# Sixteen helical turns of thought on a chelatase surface

The target is sirohydrochlorin cobaltochelatase from a Myxococcales bacterium, an enzyme that inserts cobalt during cobalamin synthesis. The binder is an 88-residue helical minibinder.

Target sequence: MVNEVVTEAPTRPALIIIDHGSRQQAANRLVVEVAAGVQARRPQQIVEHAHMEMASPTLGDAVLACRRQGAKKILILPYFLAPGLHTRETIPACVAQQAARHPDLEFEIGEPLGVHDKLIDVLLERANFPCDSTANGPAPKAKKV

Starting binder sequence: GLELYRIVKEGLKHLPKKQRRRARAYEEVLILAENEEELAAIARVVLLAILPKEIREKYRPKIRAIKNAKDIIKLAKEIGENEKKRGV

In silico complex, binder last:
Amino acid sequence: MVNEVVTEAPTRPALIIIDHGSRQQAANRLVVEVAAGVQARRPQQIVEHAHMEMASPTLGDAVLACRRQGAKKILILPYFLAPGLHTRETIPACVAQQAARHPDLEFEIGEPLGVHDKLIDVLLERANFPCDSTANGPAPKAKKV
Amino acid sequence: GLELYRIVKEGLKHLPKKQRRRARAYEEVLILAENEEELAAIARVVLLAILPKEIREKYRPKIRAIKNAKDIIKLAKEIGENEKKRGV
């Protein structure tokens, strides 16, 4: 009898992309669209979104959704630009509460977006196509003074 | 409860001063633990959150293996001892 030594790659965690939340519903749709984009790139992974405050789903709601889909590991991804009180203290405290309520689940918290070459690329793209919110892929505009 | 929290608080005192200070933000959550399984789950999240990246990655397997208060204390002592030698 060969032991159960696992030779499989580690199972990818469920992802919960979390933002602060807003009373303005248009702002809350942003993280939904981000999560959908992540899901499209990872069709076999569980991907959920959550808001820390002021909107549903809450972190607790998203954890339950991941659990219902069979998740055993959950990675919380803060959709925040910079480290701050929320990312260093509030989000981890909320996640720790969920870990206490679900001790059979494994939780981890990713880094905020921070400084990243891909974010710099986005800024440069915006510099090349300023104020073109209706674009389907427009040509660069000449800069005015 | 308070009894489990006191055990963890004593363990966390072995961490470097900066990490001890950061751990204080989780006091209310740690008090909520009603048994060692819940305490371990909270401690795994807290340790991953408060440790600098290099230290976190070095100890990640041991953090994930935490199952009770003794594991928390043992690991906090190990981290505190090793990081004191490095001046971190």
């Amino acid at each position: 009898m060969v032991n159960e030594v696992v030779t499989e790659a580690p199972t990818r965690p469920a992802l919960i992309i979390i933002d602060h939340g807003s009373r303005q519903q248009a702002a809350n749709r942003l993280v939904v669209e981000v999560a959908a984009g992540v899901q499209a790139r990872r069709p076999q992974q569980i991907v959920e979104h959550a808001h820390m405050e002021m909107a549903s789903p809450t972190l607790g709601d998203a954890v339950l959704a991941c659990r219902r889909q069979g998740a055993k590991k959950i990675l919380i991804l803060p959709y925040f630009l910079a480290p701050g009180l929320h990312t260093r203290e509030t989000i981890p405290a909320c996640v720790a509460q969920q870990a206490a309520r679900h001790p059979d689940l494994e939780f981890e918290i990713g880094e905020p977006l921070g400084v990243h070459d891909k974010l710099i690329d986005v800024l440069l793209e915006r510099a090349n196509f300023p104020c073109d919110s209706t674009a389907n892929g427009p040509a660069p505009k000449a800069k005015k003074v | 409860g308070l009894e489990l929290y006191r055990i963890v608080k004593e363990g966390l005192k072995h961490l470097p001063k900066k990490q001890r200070r950061r751990a204080r933000a989780y006091e209310e959550v740690l008090i909520l633990a009603e048994n060692e399984e819940e305490l371990a789950a909270i401690a795994r999240v807290v340790l991953l959150a408060i440790l600098p990246k290099e230290i976190r990655e070095k100890y990640r397997p041991k953090i994930r293996a935490i199952k009770n208060a003794k594991d928390i204390i043992k690991l906090a002592k190990e981290i505190g001892e090793n990081e004191k030698k490095r001046g971190v």

Where does the binder sit? It covers a target helix running from R88 to A100, the loop at P103, the strand residues E106 to I109, and E111 just beyond. The middle of that helix is small and greasy (P92, A93, V95, A96, A99, A100), while the strand side carries acids (E106, E108, E111). Binder helices 2 and 3 lie against the target helix, with Y26, V29, A41, I42 and V45 among the contacts. Binder helix 4 brings R56, R60 and R64 to the acids.

Everything said here about structure and binding is a computed prediction from a model, plausible but not tested in the laboratory.

## The target helix, R88 to A100

On binder helix 2, R22 grazes the target's R88, A25 grazes E89, and Y26 packs against P92 and A93 while hydrogen-bonding to the backbone of R88. On helix 3, V45 packs on V95 and A96. I'm curious whether R22D + A25R + Y26Q + V45I leaves the target bound more firmly than the starting design does.

No, less firmly, by the model's estimate, so the starting design remains the running best. R25 gains a salt bridge with E89, and I45 adds F107 to its contacts, but D22 touches nothing steadily and Q26 keeps only a hydrogen bond to the backbone of E89. Losing the ring from P92 and A93 may be part of the cost, though four swaps together can't be separated.

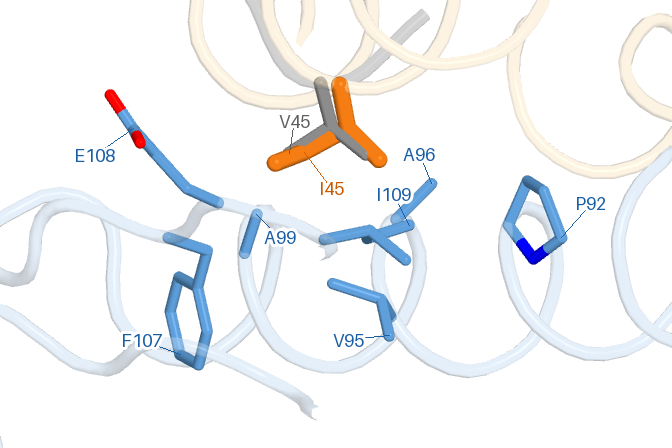
Close-up of V45I, with the old side chain gray, the new one orange and target residues including V95, A96 and F107 blue. Throughout, dashed lines are the polar contacts of just the one model drawn; the text counts only contacts that most of the models share.

What's the effect of R22Y + I42E on binding to the target? R22 grazes R88 as before, and I42, on binder helix 3, packs on A96 and A100.

Negative, and heavily so in the prediction; the running best is unchanged. The model no longer finds a placement it trusts, so there are no new contacts to read. A likely reason is that E42 puts a charge where the target offers only small, nonpolar side chains, but R22Y arrives with it.

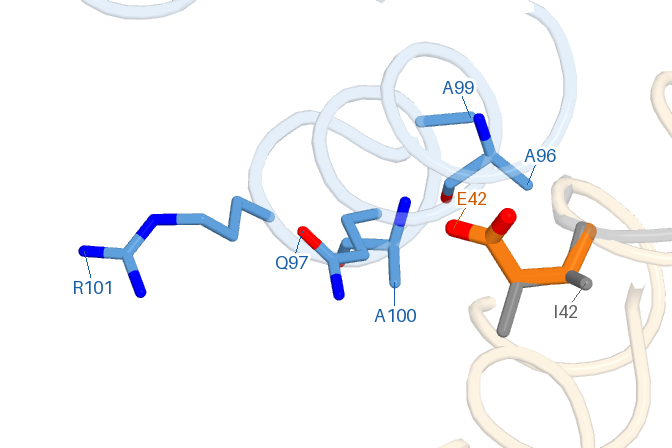
Close-up of I42E, laid onto the earlier design's pose, with target residues including A96 and A100.

## The P103 loop and the acidic strand

E38 on binder helix 3 packs on A100, and R60 on helix 4 forms a salt bridge with E108. So if I introduce E38Q + R60K, does predicted binding go down?

No, it goes up, and this candidate becomes the running best. Q38 still packs on A100 and K60 still pairs with E108, while V29 loses its contact with A93. The contacts don't explain the gain, and nothing here says which swap supplies it.

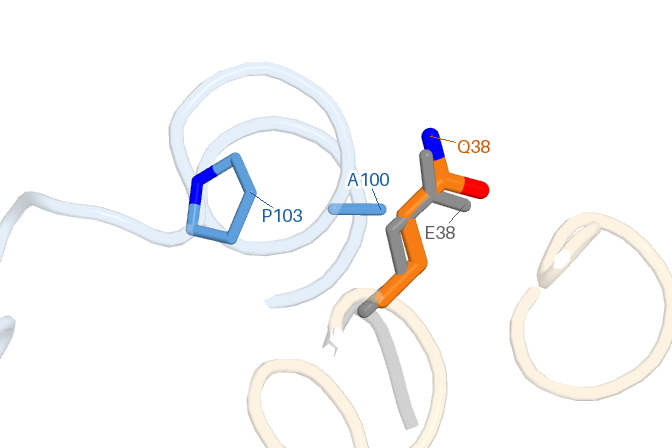
Close-up of E38Q, with target residues A100 and P103.

A41, on helix 3, packs on both A99 and P103. Give me a call on A41S: keep, cut, or indifferent?

Cut; predicted binding worsens, and the running best stays. S41 still reaches A99 but loses P103. With only one swap in play, the cost belongs to position 41, probably because a polar hydroxyl suits this greasy patch less well than a plain methyl.

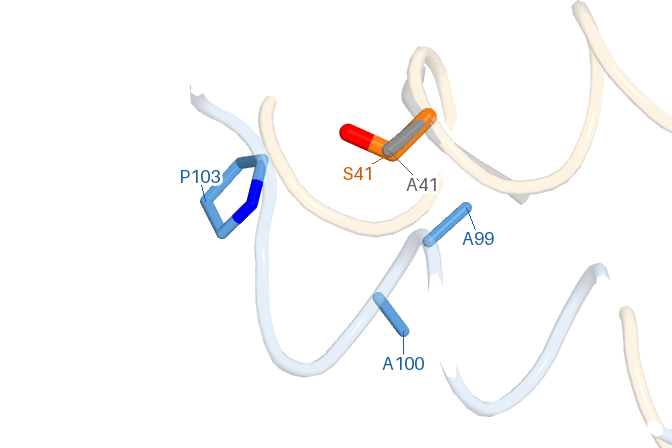
Close-up of A41S, with target residues A99, A100 and P103.

R56, on helix 4, holds a salt bridge with E111. Does R56Q leave the target bound more firmly than the running best does?

No, just as firmly, as far as the model can tell, and the swap is not carried forward. Q56 makes no steady contact, while the binder's R44 picks up a hydrogen bond to the backbone of P103. That new bond may offset the lost charge pair, or the pair may simply matter little.

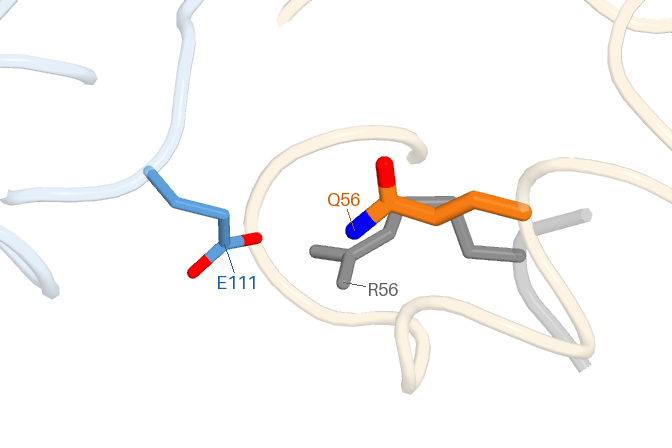
Close-up of R56Q, with target residue E111.

## The greasy middle of helix 3, and its neighbors

What does Y26F + I42E do to binding? Y26 packs on P92 and A93 and hydrogen-bonds to the backbone of R88; I42 packs on A96 and A100.

Negative, again by a large predicted margin, so the running best holds. The modeled complex loses its dependable arrangement, and no contacts can be assigned. E42 may once more be putting charge against alanines, but this candidate alone can't clear or convict F26.

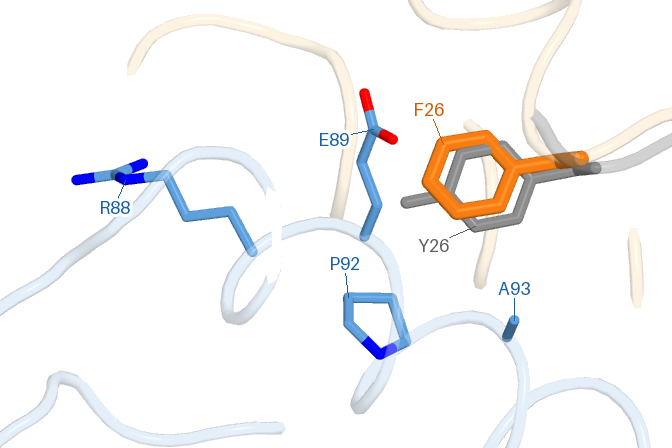
Close-up of Y26F, laid onto the earlier design's pose, with target residues R88, E89, P92 and A93.

V46 sits on binder helix 3 without a steady partner on the target. If V46Y goes in, does predicted binding drop?

Yes, it drops, and the running best stays. Y46 does gain packing on A96, so an added contact is not automatically a benefit. The likely trouble is size: a large ring may be hard to fit beside so small a residue.

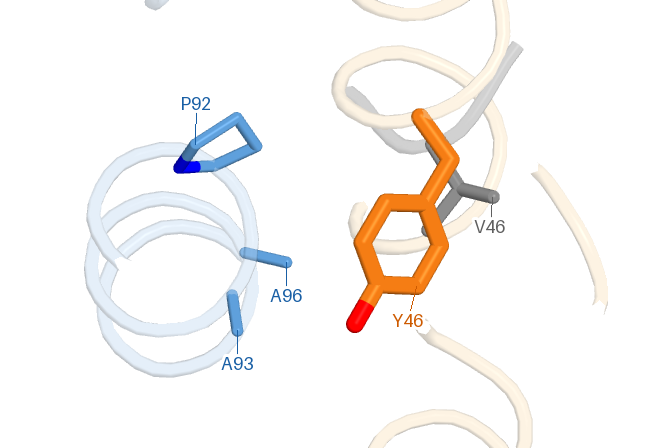
Close-up of V46Y, with target residues P92, A93 and A96.

Give me a call on A25L + A41P + R44N + V45A. A25 packs on E89, A41 on A99 and P103, and V45 on V95 and A96, while R44 only grazes P103.

Cut; binding is predicted to worsen greatly, and the running best is kept. The model can't commit to any way of docking this candidate. Proline tends to disrupt a helix, which makes P41 a reasonable suspect, but the four swaps are not separated.

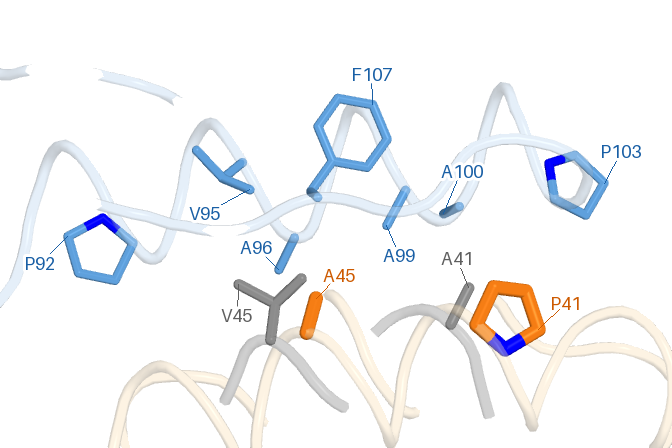
Close-up of V45A and A41P, with target residues including V95, A96, A99 and P103.

V29 on helix 2 packs on A96 and Q97, A41 on A99 and P103, I42 on A96 and A100, and K60 pairs with E108. Would V29A + A41M + I42M + K60I hold the target more firmly than the running best?

No, far less firmly in the prediction, and the running best is untouched. The binding arrangement becomes too uncertain to read. One plausible contribution is I60, which has no charge to offer E108, but three other contacting positions change too.

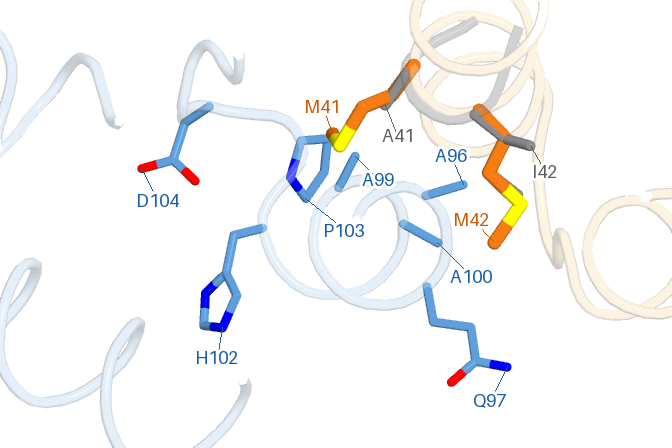
Close-up of A41M and I42M, laid onto the earlier design's pose, with target residues including A96, A99, A100 and P103.

What about V46I? V46 still has no steady contact with the target.

Neutral, by prediction, and the swap is not carried forward. I46 finds no steady contact either, which fits a modest change in size at a position that does little. Beside V46Y, it suggests that a somewhat larger aliphatic side chain is tolerated here.

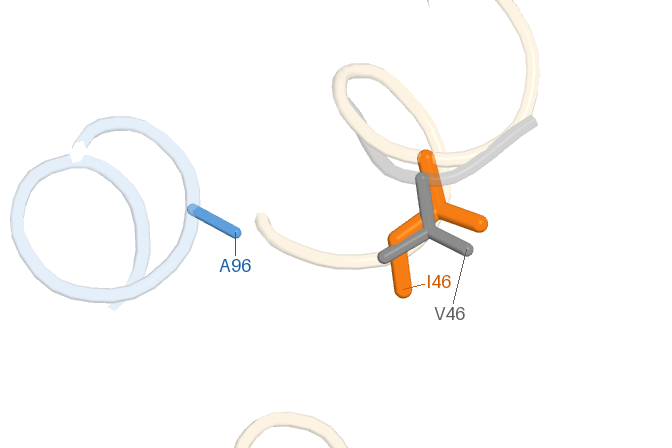
Close-up of V46I, with target residue A96.

## Position 26 and the charged helix 4

If Y26H + K60F goes in, does binding go down? Y26 packs on P92 and A93 and hydrogen-bonds to the backbone of R88; K60 holds its salt bridge with E108.

Yes, it is expected to drop, and the running best stands. H26 packs on E89 and P92 but no longer on A93, and F60 rests on E108 without pairing with it. R64 also loses its bridge to E108, although Q38 gains a hydrogen bond to the backbone of A100. Less charge pairing with the acidic strand is a likely factor, with the share due to H26 unknown.

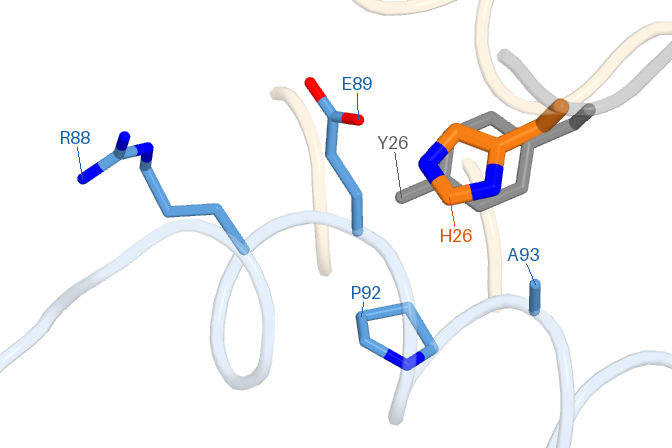
Close-up of Y26H, with target residues R88, E89, P92 and A93.

Keep, cut, or indifferent: E37R + A41F + A49Y + R64H? On helix 3, E37 packs on P103, A41 on A99 and P103, and A49 on P92. On helix 4, R64 packs on E106 and bridges E106 and E108.

Cut; predicted binding worsens severely, and the running best remains. No trustworthy interface survives in the model. Two alanines facing the target become large aromatics, so crowding is a fair guess, though the change at R64 could matter as much.

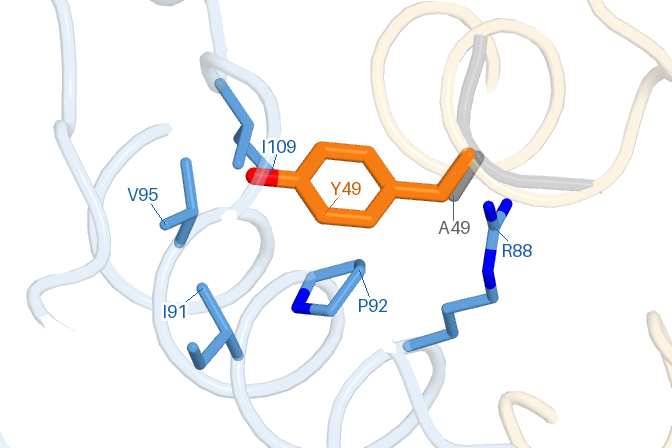
Close-up of A49Y, laid onto the earlier design's pose, with target residues including P92 and V95.

Now Y26F by itself, with I42 left alone. Y26 packs on P92 and A93 and hydrogen-bonds to the backbone of R88. Does the swap leave the target bound more firmly than the running best?

Yes, much more firmly, according to the model, and F26 joins the running best. It packs on E89, P92 and A93. Elsewhere, R22 gains a hydrogen bond to the backbone of R88 and L32 packs on Q97, although E57 now sits near E108, a like charge. A purely nonpolar ring probably suits P92 and A93 better than one carrying a hydroxyl. The result also pins the earlier collapse of Y26F + I42E on I42E.

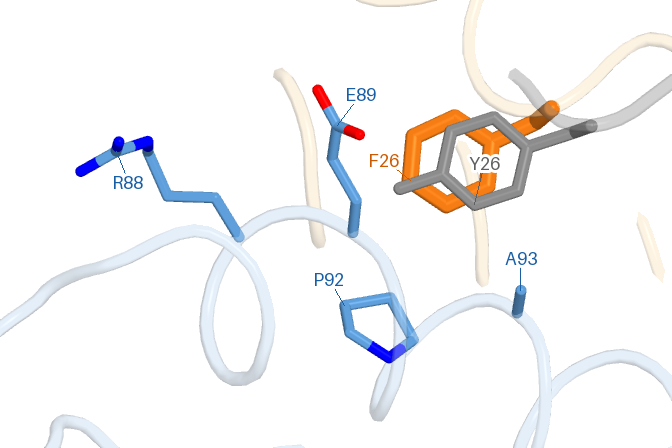
Close-up of Y26F, with target residues R88, E89, P92 and A93.

What's the effect of H14Q + L30F + R44N + K60R? H14 on helix 1 and L30 on helix 2 have no steady target contact; R44 hydrogen-bonds to the backbone of P103, and K60 pairs with E108.

Positive, in the prediction, and all four swaps enter the running best. Q14 and F30 still touch nothing steadily, N44 gives up the bond at P103, and R60 keeps the bridge to E108. The contacts don't account for the gain, and no single swap can claim it.

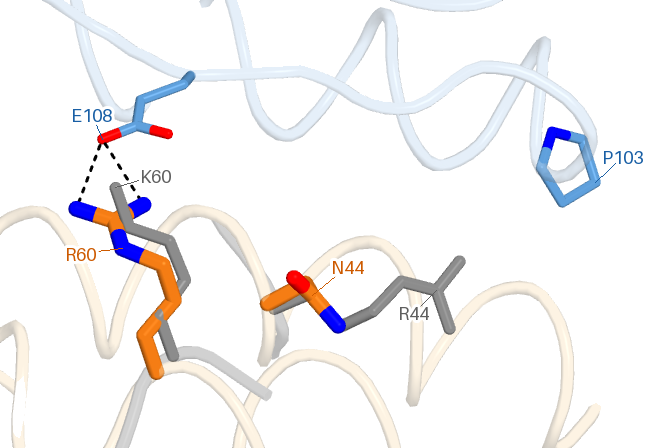
Close-up of K60R and R44N, with target residues P103 and E108.

So if I introduce E37Y + R64E, does binding go down? E37 packs on P103. R64 packs on E106, bridges E106 and E108, and hydrogen-bonds to the backbone of F107.

Yes, it drops sharply in the model, and the running best is retained. Y37 still packs on P103, but E64 has no steady contact. An acid facing E106 and E108 should be repelled rather than held, which is the likelier source of the loss, though Y37 is not ruled out.

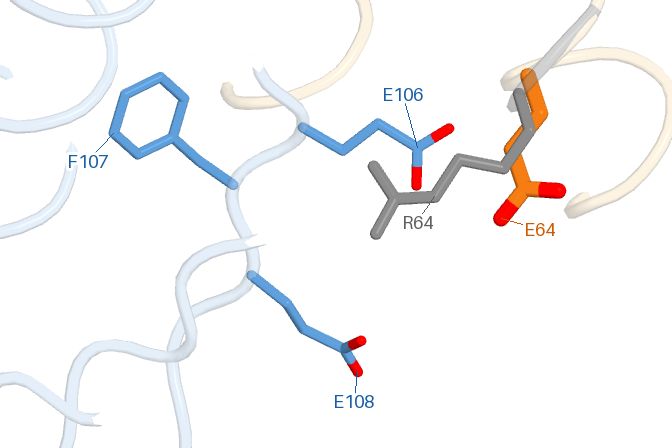
Close-up of R64E, with target residues E106, F107 and E108.

V29 packs on A96 and Q97, and Q38 on A100. What's the call on V29T + Q38F?

Cut; binding is predicted to worsen, and the running best stays. T29 only grazes A93, A96 and Q97, F38 still packs on A100, and A41 loses P103. Threonine's added polarity may suit this patch poorly, but the two swaps are not told apart.

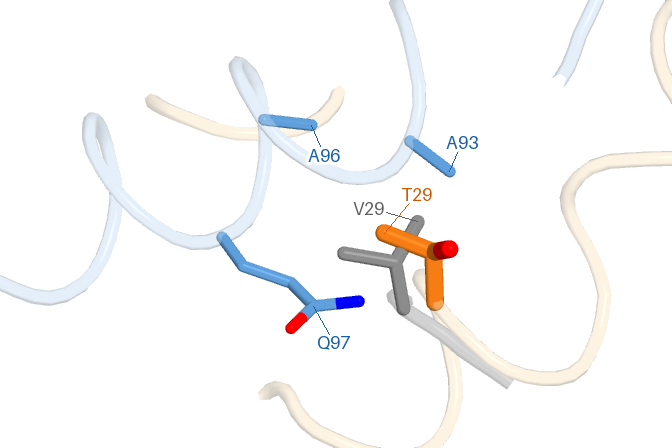
Close-up of V29T, with target residues A93, A96 and Q97.

## The assembled interface

Which design comes out on top? It is the candidate that brought in Q14, F30, N44 and R60, which already carried F26 and Q38. Position 60 has gone from arginine to lysine and back, so five residues differ from the start. It is predicted to bind far better than the starting design.

Final binder sequence: GLELYRIVKEGLKQLPKKQRRRARAFEEVFILAENEEQLAAIANVVLLAILPKEIREKYRPKIRAIKNAKDIIKLAKEIGENEKKRGV

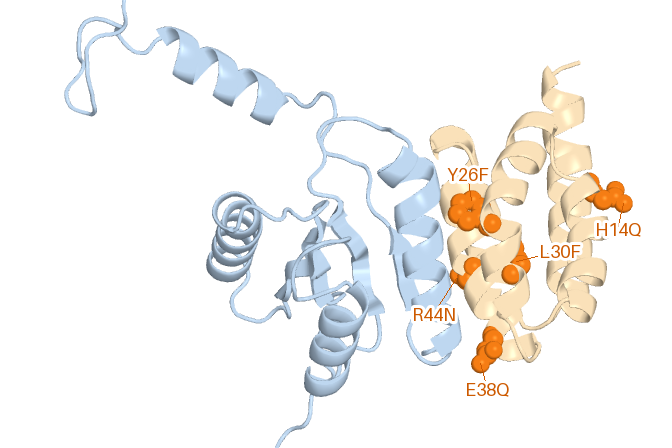
The whole final complex, with the target pale blue, the binder pale orange, and the side chains that differ from the start shown as orange spheres.

## What this target wants from a binder

What should line the target helix? The predictions favor nonpolar side chains sized to fit. Position 26 has the clearest lesson: phenylalanine beats tyrosine on its own, while glutamine and histidine appear only in weaker combinations. Position 42 favors isoleucine and should not carry a glutamate; methionine is tried only within a failed group. Position 41 favors alanine: serine alone costs binding, and proline, methionine and phenylalanine all appear in failed groups. Valines at 29 and 45 look sound, but their replacements are never tested alone.

What should face the acids? Basic side chains, as far as the predictions show. Arginine at 64 pairs with E106 and E108, and both candidates that replace it fare far worse, always with other swaps present. Position 60 accepts lysine or arginine opposite E108, whereas isoleucine and phenylalanine appear only in losing combinations. The bridge from R56 to E111 seems dispensable.

What is best avoided? Acids against the alanines or the acidic strand, and bulk added just to gain a contact, as V46Y shows. Some gains, such as those arriving with Q38 or with F30 and N44, have no visible cause in the contacts, so they are better treated as leads than as rules.